Researcher: A loop tryptophan sits among the helices and strands of this site on a bacterial GIY-YIG domain-containing protein.

The target sequence is: MQNSWFYILKCSDDSFYCGCTSNLENRINEHKLGKFKGYTSARLPVKLVYSQEFSDIIDAISAERQIKKWSRKKKEALINGDFDLLHELAKCKNETASDNK

The starting minibinder, 87 residues long, is: MPRVVKDRSGEEHDAEEVLELIRRVHREEGEEPRRKLRELGRRLGPRFRIFLRQLRSSSSPEAREVIRILRSARSFELGELLLAIFI

Computed backbone of the complex, before any changes:
């Protein structure tokens, strides 16, 4: 059994990037160095703003898949630990899914 | 508050035993309750999330206590469960 992580980075344009990994520190350093051509390398610097360890990589992958589709408000509520707001936002049927606003 | 929670095979688990396991992890009673909670999570799969959401909707004092425990996020096992409520 290996631990794994879901994480959120805040990018230079104030957008959020969601990912998962089996080695959080290494993966974050790779993003900061621009190792992955794409979203984060085009928006450096990046900062780790949320992480959650899981006992099973499958659960971290599931979290990443679902949370990256959340609205910015839901992601912010999670990052800030505002679970009352997150609960209210999760009830909304007309949730606005504005990418990285 | 639900009295039982079904695992992926349909087997029923006593809800109070699940809640007590969460309390033991919160009380930092060593590796055994943490391991048991991880194993229970694997057996329950998506149904654990359903149970936790039912727990969040409950007005019972026991349910409210456990939800407060999860919000404290004192270990990764508890933080994992807290996040599962919102996925």

Modeller: The structures and binding effects I describe are all computed, not measured. Each variant is compared with the parent sequence, the best design up to that point.

Researcher: Binder R56, in helix 3, rests against target H87. Would the R56A variant be expected to bind less well than the start?

Modeller: No, it is predicted to bind better, and R56A joins the parent sequence. The alanine has no lasting contact with the target. Perhaps confining a long, charged side chain beside H87 costs more than the contact returns.

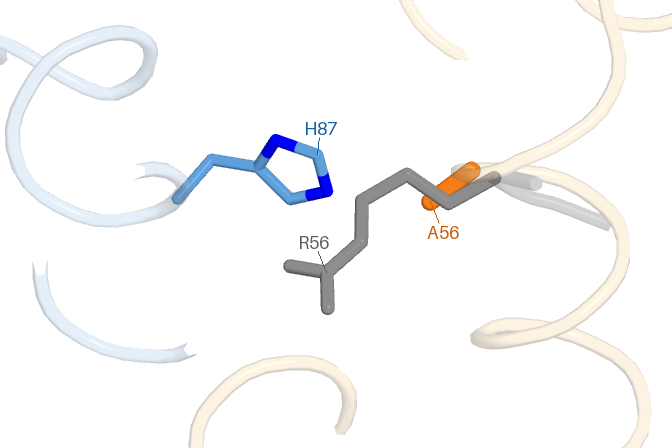
Binder mutation R56A near target H87, with the old side chain gray, the new one orange and the target residue blue. Throughout, dashed lines are the polar contacts of just the one model drawn; a bond that most other predictions lack is treated as absent in the text.

Researcher: Binder G41, in helix 2, has no regular partner on the target. Is predicted binding diminished in the G41K variant?

Modeller: No, it is enhanced, and G41K is carried forward. The lysine forms a salt bridge with target D59. The gain probably comes from reaching a negative charge that glycine has no side chain to meet, and lysine may also steady the helix.

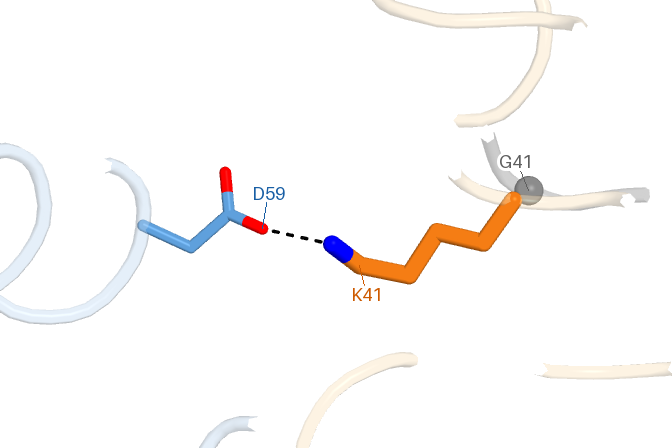
Binder mutation G41K with target D59.

Researcher: Binder G79, in helix 5, just grazes target Q52. What is the expected outcome of G79L relative to the parent sequence?

Modeller: Binding is likely to be greatly impaired, so glycine stays. The variant cannot be placed reliably on the target, leaving no contacts to interpret. One possibility is that a branched, nonpolar side chain fits poorly this close to Q52.

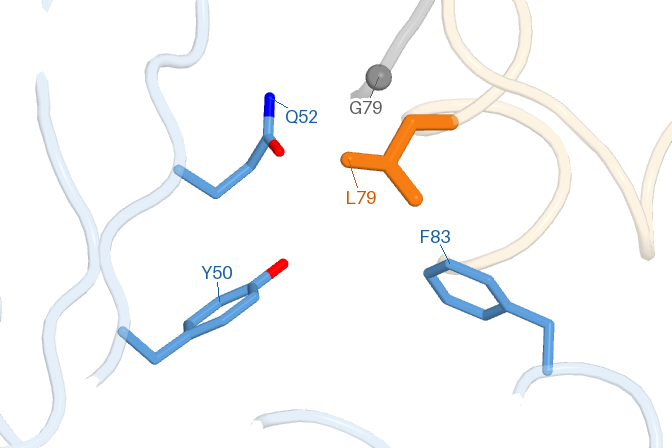
Binder mutation G79L with target Y50, Q52 and F83.

Researcher: Binder F86, in helix 5, nestles against target W70, F83, L86 and H87. Would F86W bind less well than the parent sequence?

Modeller: Yes, less well by prediction, and it is not kept. Tryptophan retains those partners and also reaches target A90, so the contacts alone do not explain the loss. The larger ring may sit less comfortably even while touching more of the target.

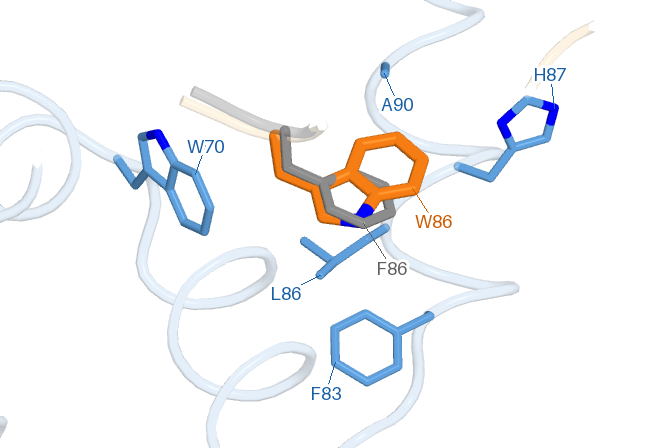
Binder mutation F86W with target W70, F83, L86, H87 and A90.

Researcher: Back at binder G79, with its glancing contact to target Q52, is binding diminished in the G79Q variant?

Modeller: No, modelled binding is about the same, and the parent sequence keeps glycine. Glutamine also only brushes Q52. Size alone therefore cannot explain the leucine result. A flexible, polar side chain may be able to turn toward water where leucine cannot.

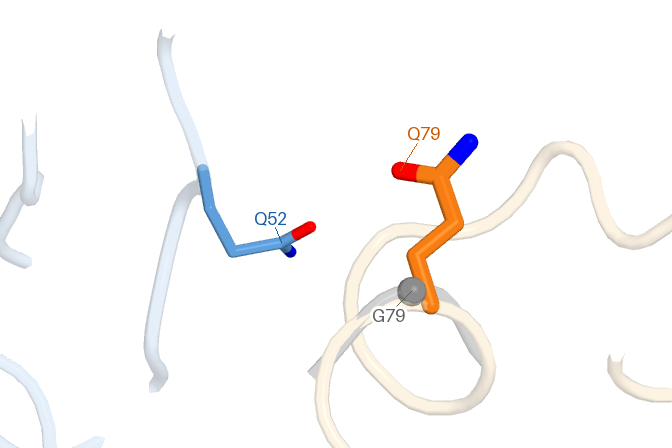
Binder mutation G79Q with target Q52.

Researcher: Binder L82, in helix 5, lies against target F83. Give me the expected binding outcome of L82K.

Modeller: Likely much impaired relative to the parent sequence, which keeps leucine. No trustworthy bound arrangement emerges. I infer that the target's phenyl ring needs a nonpolar neighbour, since burying lysine's charge there would strip away water without supplying an opposite charge.

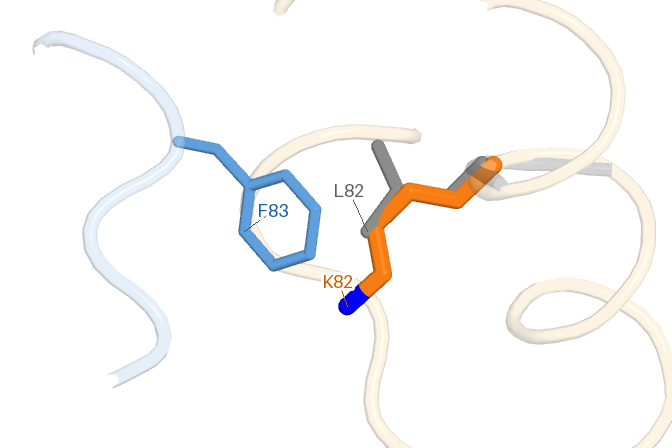
Binder mutation L82K with target F83.

Researcher: F86R replaces the binder ring that meets target W70, F83, L86 and H87. Would this variant bind less well?

Modeller: Yes, it is predicted to bind far less well and is dropped. Its position on the target is uncertain. Arginine can stack on aromatic rings, but this largely nonpolar patch probably offers too little to compensate for enclosing its charge.

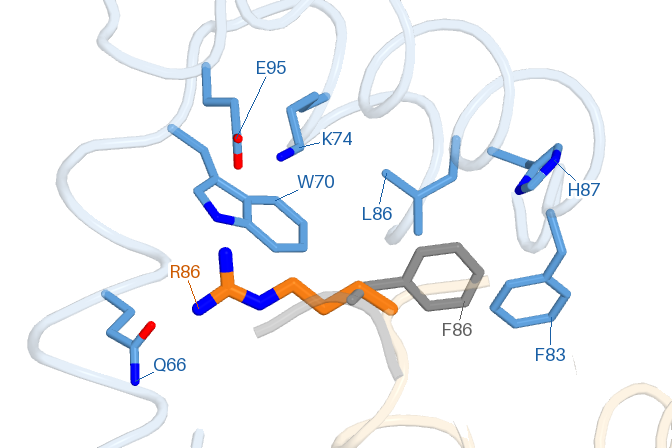
Binder mutation F86R laid onto the parent sequence's pose, with target Q66, W70, K74, F83, L86, H87 and E95.

Researcher: Binder E80, in helix 5, touches target F54 and hydrogen bonds to the backbone and side chain of target S55, close to the like charge of target D59. Is binding diminished in E80Q?

Modeller: Yes, computed binding is greatly diminished, so glutamate stays. Glutamine keeps the F54 contact and the backbone bond but loses the bond to the serine side chain. A carboxylate is a stronger hydrogen bond acceptor than an amide, and its hold on S55 seems to outweigh any repulsion from D59.

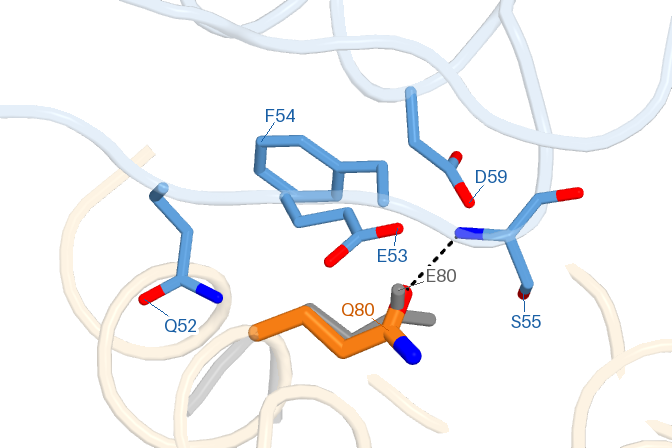
Binder mutation E80Q with target Q52, E53, F54, S55 and D59.

Researcher: E80R reverses the charge of that same binder glutamate, beside target F54, S55 and D59. What outcome is expected?

Modeller: Binding is likely to be severely impaired, and the mutation is left out. There is no dependable placement for this variant. A positive charge might attract D59, but arginine's side chain is bulkier and donates hydrogen bonds, so it presumably cannot replace an acceptor at S55.

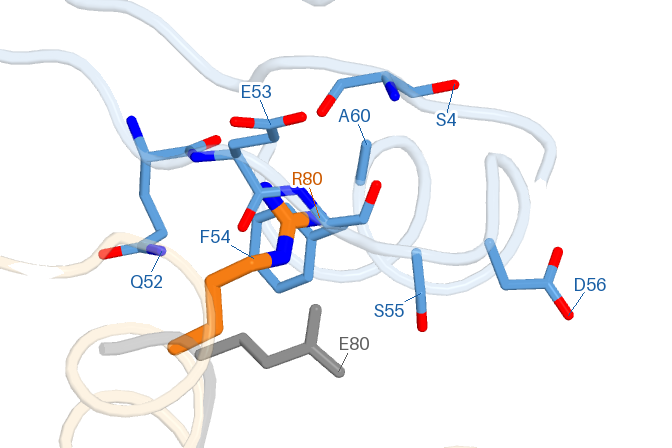
Binder mutation E80R laid onto the parent sequence's pose, with target residues including E53, F54, S55 and D56.

Researcher: Binder R71, in helix 4, leans on target F83 and forms a salt bridge with target D84. Would R71I bind less well than the parent sequence?

Modeller: Yes, the prediction is weaker binding, so it is not adopted. Isoleucine still meets F83, but the salt bridge is gone. That suggests this position benefits from a polar interaction in addition to covering the ring.

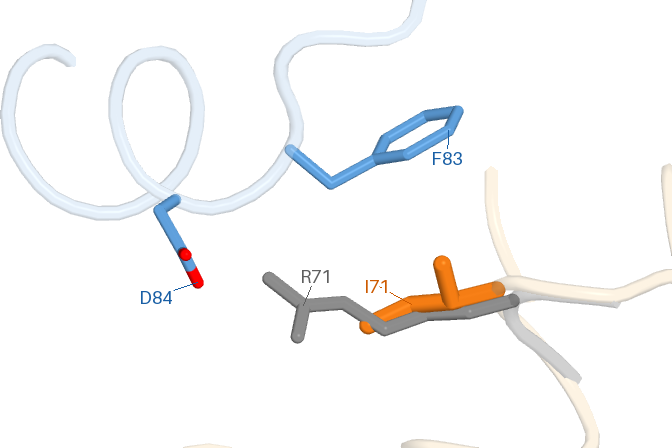
Binder mutation R71I with target F83 and D84.

Researcher: Binder F76, in helix 5, lies across target E53, F54 and S55 and makes a backbone hydrogen bond to target Q52. Is binding diminished in F76N?

Modeller: Yes, it is predicted to be diminished, and phenylalanine remains. Asparagine preserves the Q52 bond, still touches E53 and adds a hydrogen bond to it, but loses F54 and S55. The added bond, which must compete with water, apparently does not repay the loss of the ring's broad coverage.

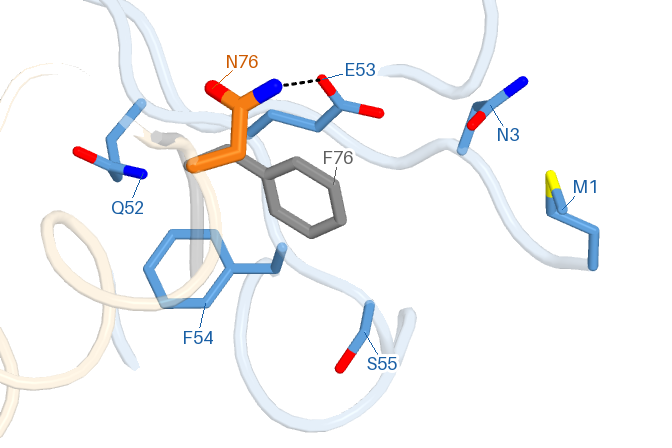
Binder mutation F76N with target M1, N3, Q52, E53, F54 and S55.

Researcher: L82V shortens the binder leucine that touches target F83. Report the expected outcome against the parent sequence.

Modeller: Binding is likely far weaker, so L82 is retained. The variant has no well-defined bound position. Valine may fall short of F83, and it is less suited to a helix. Together with the lysine result, this suggests that leucine's shape matters as well as its nonpolar character.

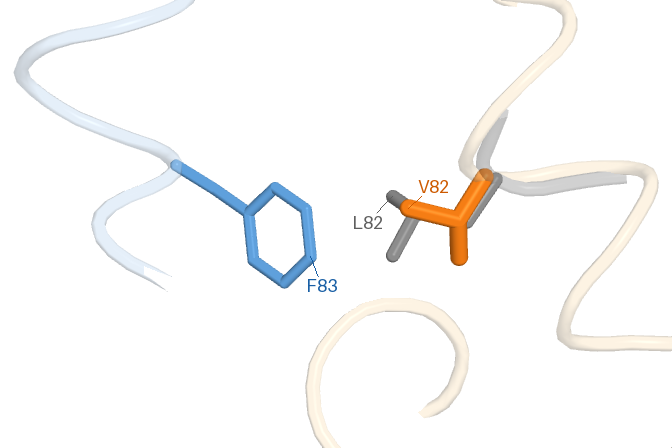
Binder mutation L82V with target F83.

Researcher: F86L puts an aliphatic side chain where the binder's ring contacts target W70, F83, L86 and H87. Would it bind less well?

Modeller: Yes, far less well as modelled, and it is set aside. The new leucine reaches target F83 and L86 but no longer W70 or H87. A flat aromatic face is probably needed to span this patch.

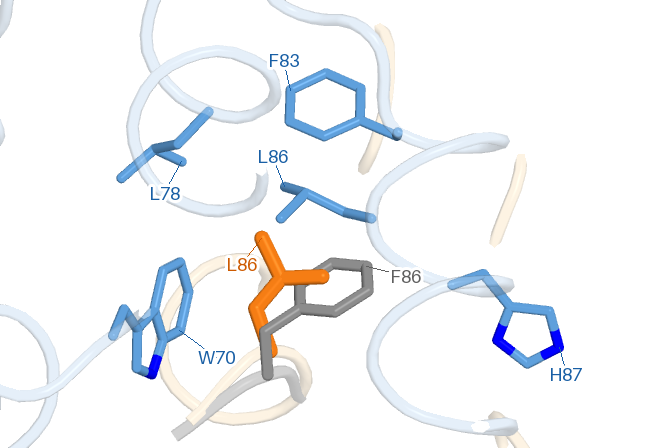
Binder mutation F86L with target W70, L78, F83, L86 and H87.

Researcher: Binder L83, in helix 5, sits among target Q52, F54, I67 and L78. Is binding diminished in the L83I variant?

Modeller: No, it is predicted to be essentially undiminished, though without a gain leucine stays. Isoleucine keeps F54 and I67 and trades Q52 and L78 for target Y50. Binder E80 also ceases to lie close to target D59. These changes may roughly balance, suggesting some tolerance for a different nonpolar shape of the same size.

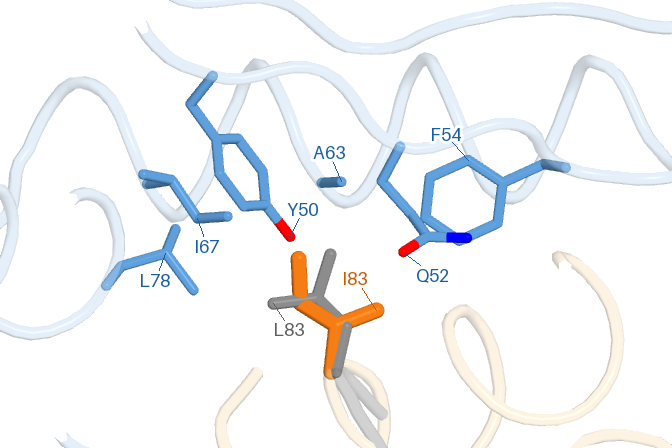
Binder mutation L83I with target Y50, Q52, F54, A63, I67 and L78.

Researcher: R71H replaces the binder arginine that touches target F83 and pairs with target D84. What is the expected outcome?

Modeller: Binding is likely improved, and R71H enters the parent sequence. Histidine keeps the F83 contact and exchanges the salt bridge for a hydrogen bond to target H87, while binder F86 loses touch with target F83. Unlike isoleucine, histidine offers both packing and a polar bond, and it may do so with less loss of flexibility than arginine.

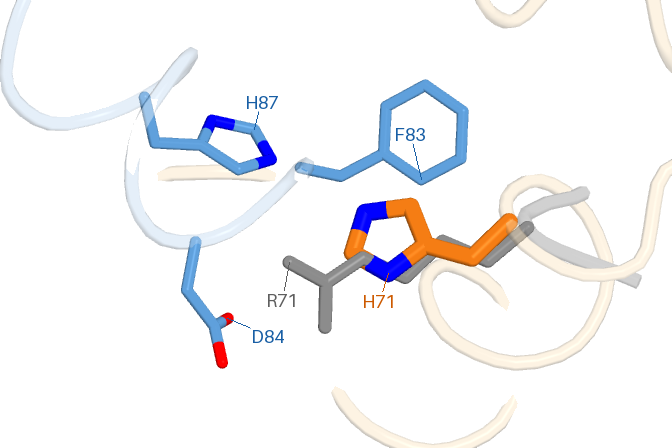
Binder mutation R71H with target F83, D84 and H87.

Researcher: Binder F86 now contacts target W70, L86 and H87. Would F86V bind less well than this parent sequence?

Modeller: Yes, the predicted loss is large, and phenylalanine is kept. Valine touches only target L86. As with leucine at this position, W70 and H87 are left uncovered, which supports the idea that the side chain needs a ring's reach.

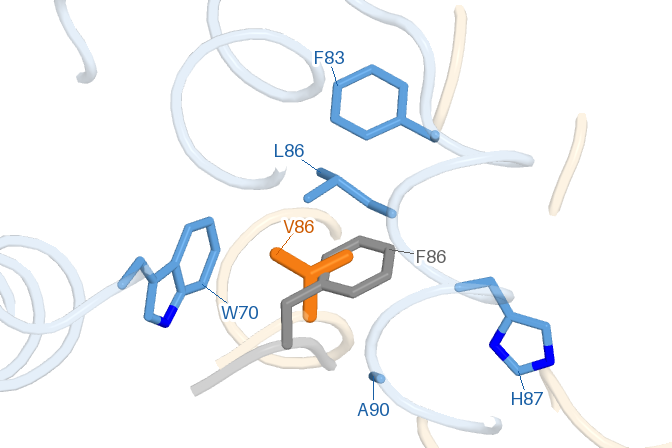
Binder mutation F86V with target W70, F83, L86, H87 and A90.

Researcher: Binder I67, in helix 4, makes no persistent contact with the target. Is binding diminished in I67R?

Modeller: Yes, expected binding is sharply diminished, so isoleucine stays. The arginine reaches target H87, but target S55 loses both its contact with binder R38 and its side-chain hydrogen bond with binder E80. The isoleucine may support the binder's own fold, or the arginine may tilt the binder away from S55.

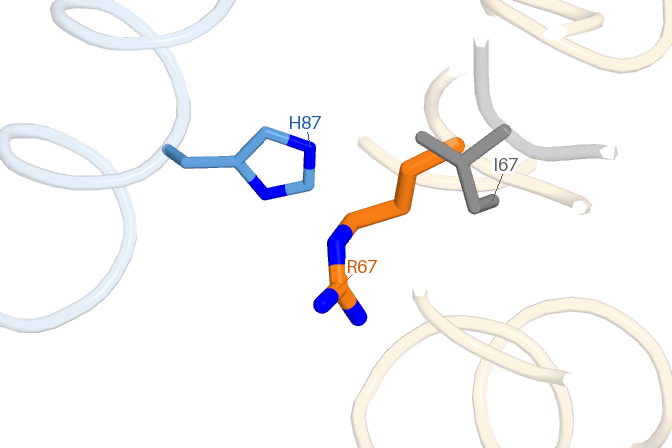
Binder mutation I67R with target H87.

Researcher: Binder V18, in helix 1, also lacks a consistent target contact. Give me the expected outcome of V18I.

Modeller: Likely comparable to the parent sequence, which keeps valine. Isoleucine does not engage the target either. A small, chemically similar change away from the interface probably leaves the binding surface as it is.

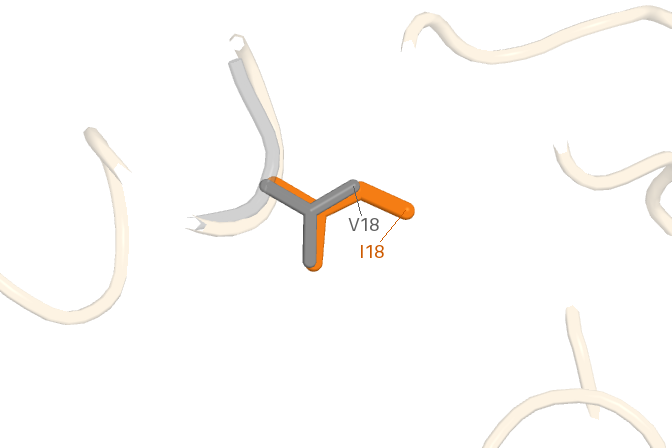
Binder mutation V18I, with no target residue near enough to be drawn.

Researcher: Binder H71 rests on target F83 and hydrogen bonds to target H87. Would H71V bind less well?

Modeller: Yes, it is computed to bind much less well, and histidine remains. Valine still touches F83 but cannot make the bond to H87, and binder R38 loses contact with target S55. As with isoleucine here, nonpolar contact alone appears insufficient.

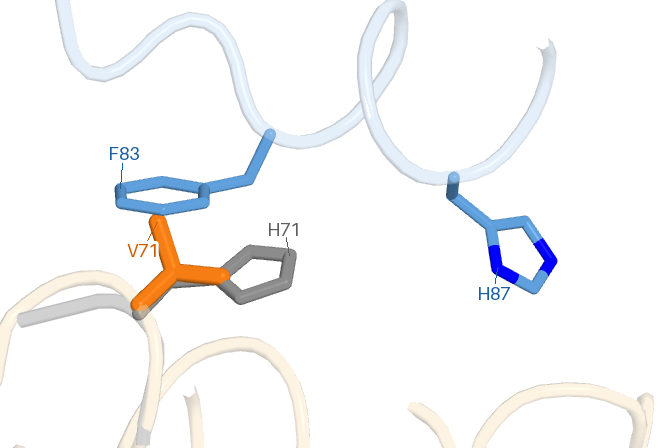
Binder mutation H71V with target F83 and H87.

Researcher: Which design ranks highest overall?

Modeller: R56A+G41K+R71H, which is predicted to bind far better than the start and has a confidently modelled interface.

Its sequence is: MPRVVKDRSGEEHDAEEVLELIRRVHREEGEEPRRKLRELKRRLGPRFRIFLRQLASSSSPEAREVIRILHSARSFELGELLLAIFI

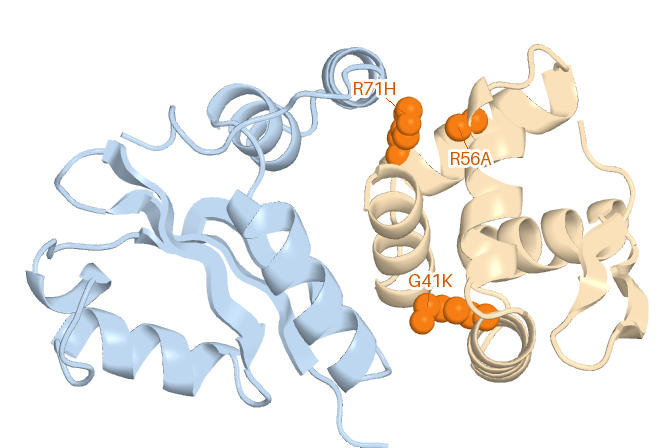
The whole final complex, with the target pale blue, the binder pale orange and the side chains changed by R56A+G41K+R71H as orange spheres.

Researcher: What does this target want from a binder?

Modeller: The predictions favor a closely fitted, mostly nonpolar face on binder helix 5. Phenylalanine suits position 86, against target W70, L86 and H87, where larger, smaller and charged replacements all fare worse. Binder F76 covers target E53 to S55, binder L82 meets target F83, and either leucine or isoleucine at binder position 83 serves target F54 and I67. Binder I87 extends this face to target A63, Q66 and I67, though no variant tests it.

Around that face, they favor specific polar partners on the binder: glutamate at 80 for target S55, lysine at 41 for target D59, and histidine at 71 for target F83 and H87. Alanine is preferred to arginine at binder position 56.

They disfavor, on the binder, lysine or valine at 82, leucine at 79, asparagine at 76, arginine at 67, a purely nonpolar side chain at 71, and giving up the carboxylate at 80 to relieve a nearby like charge.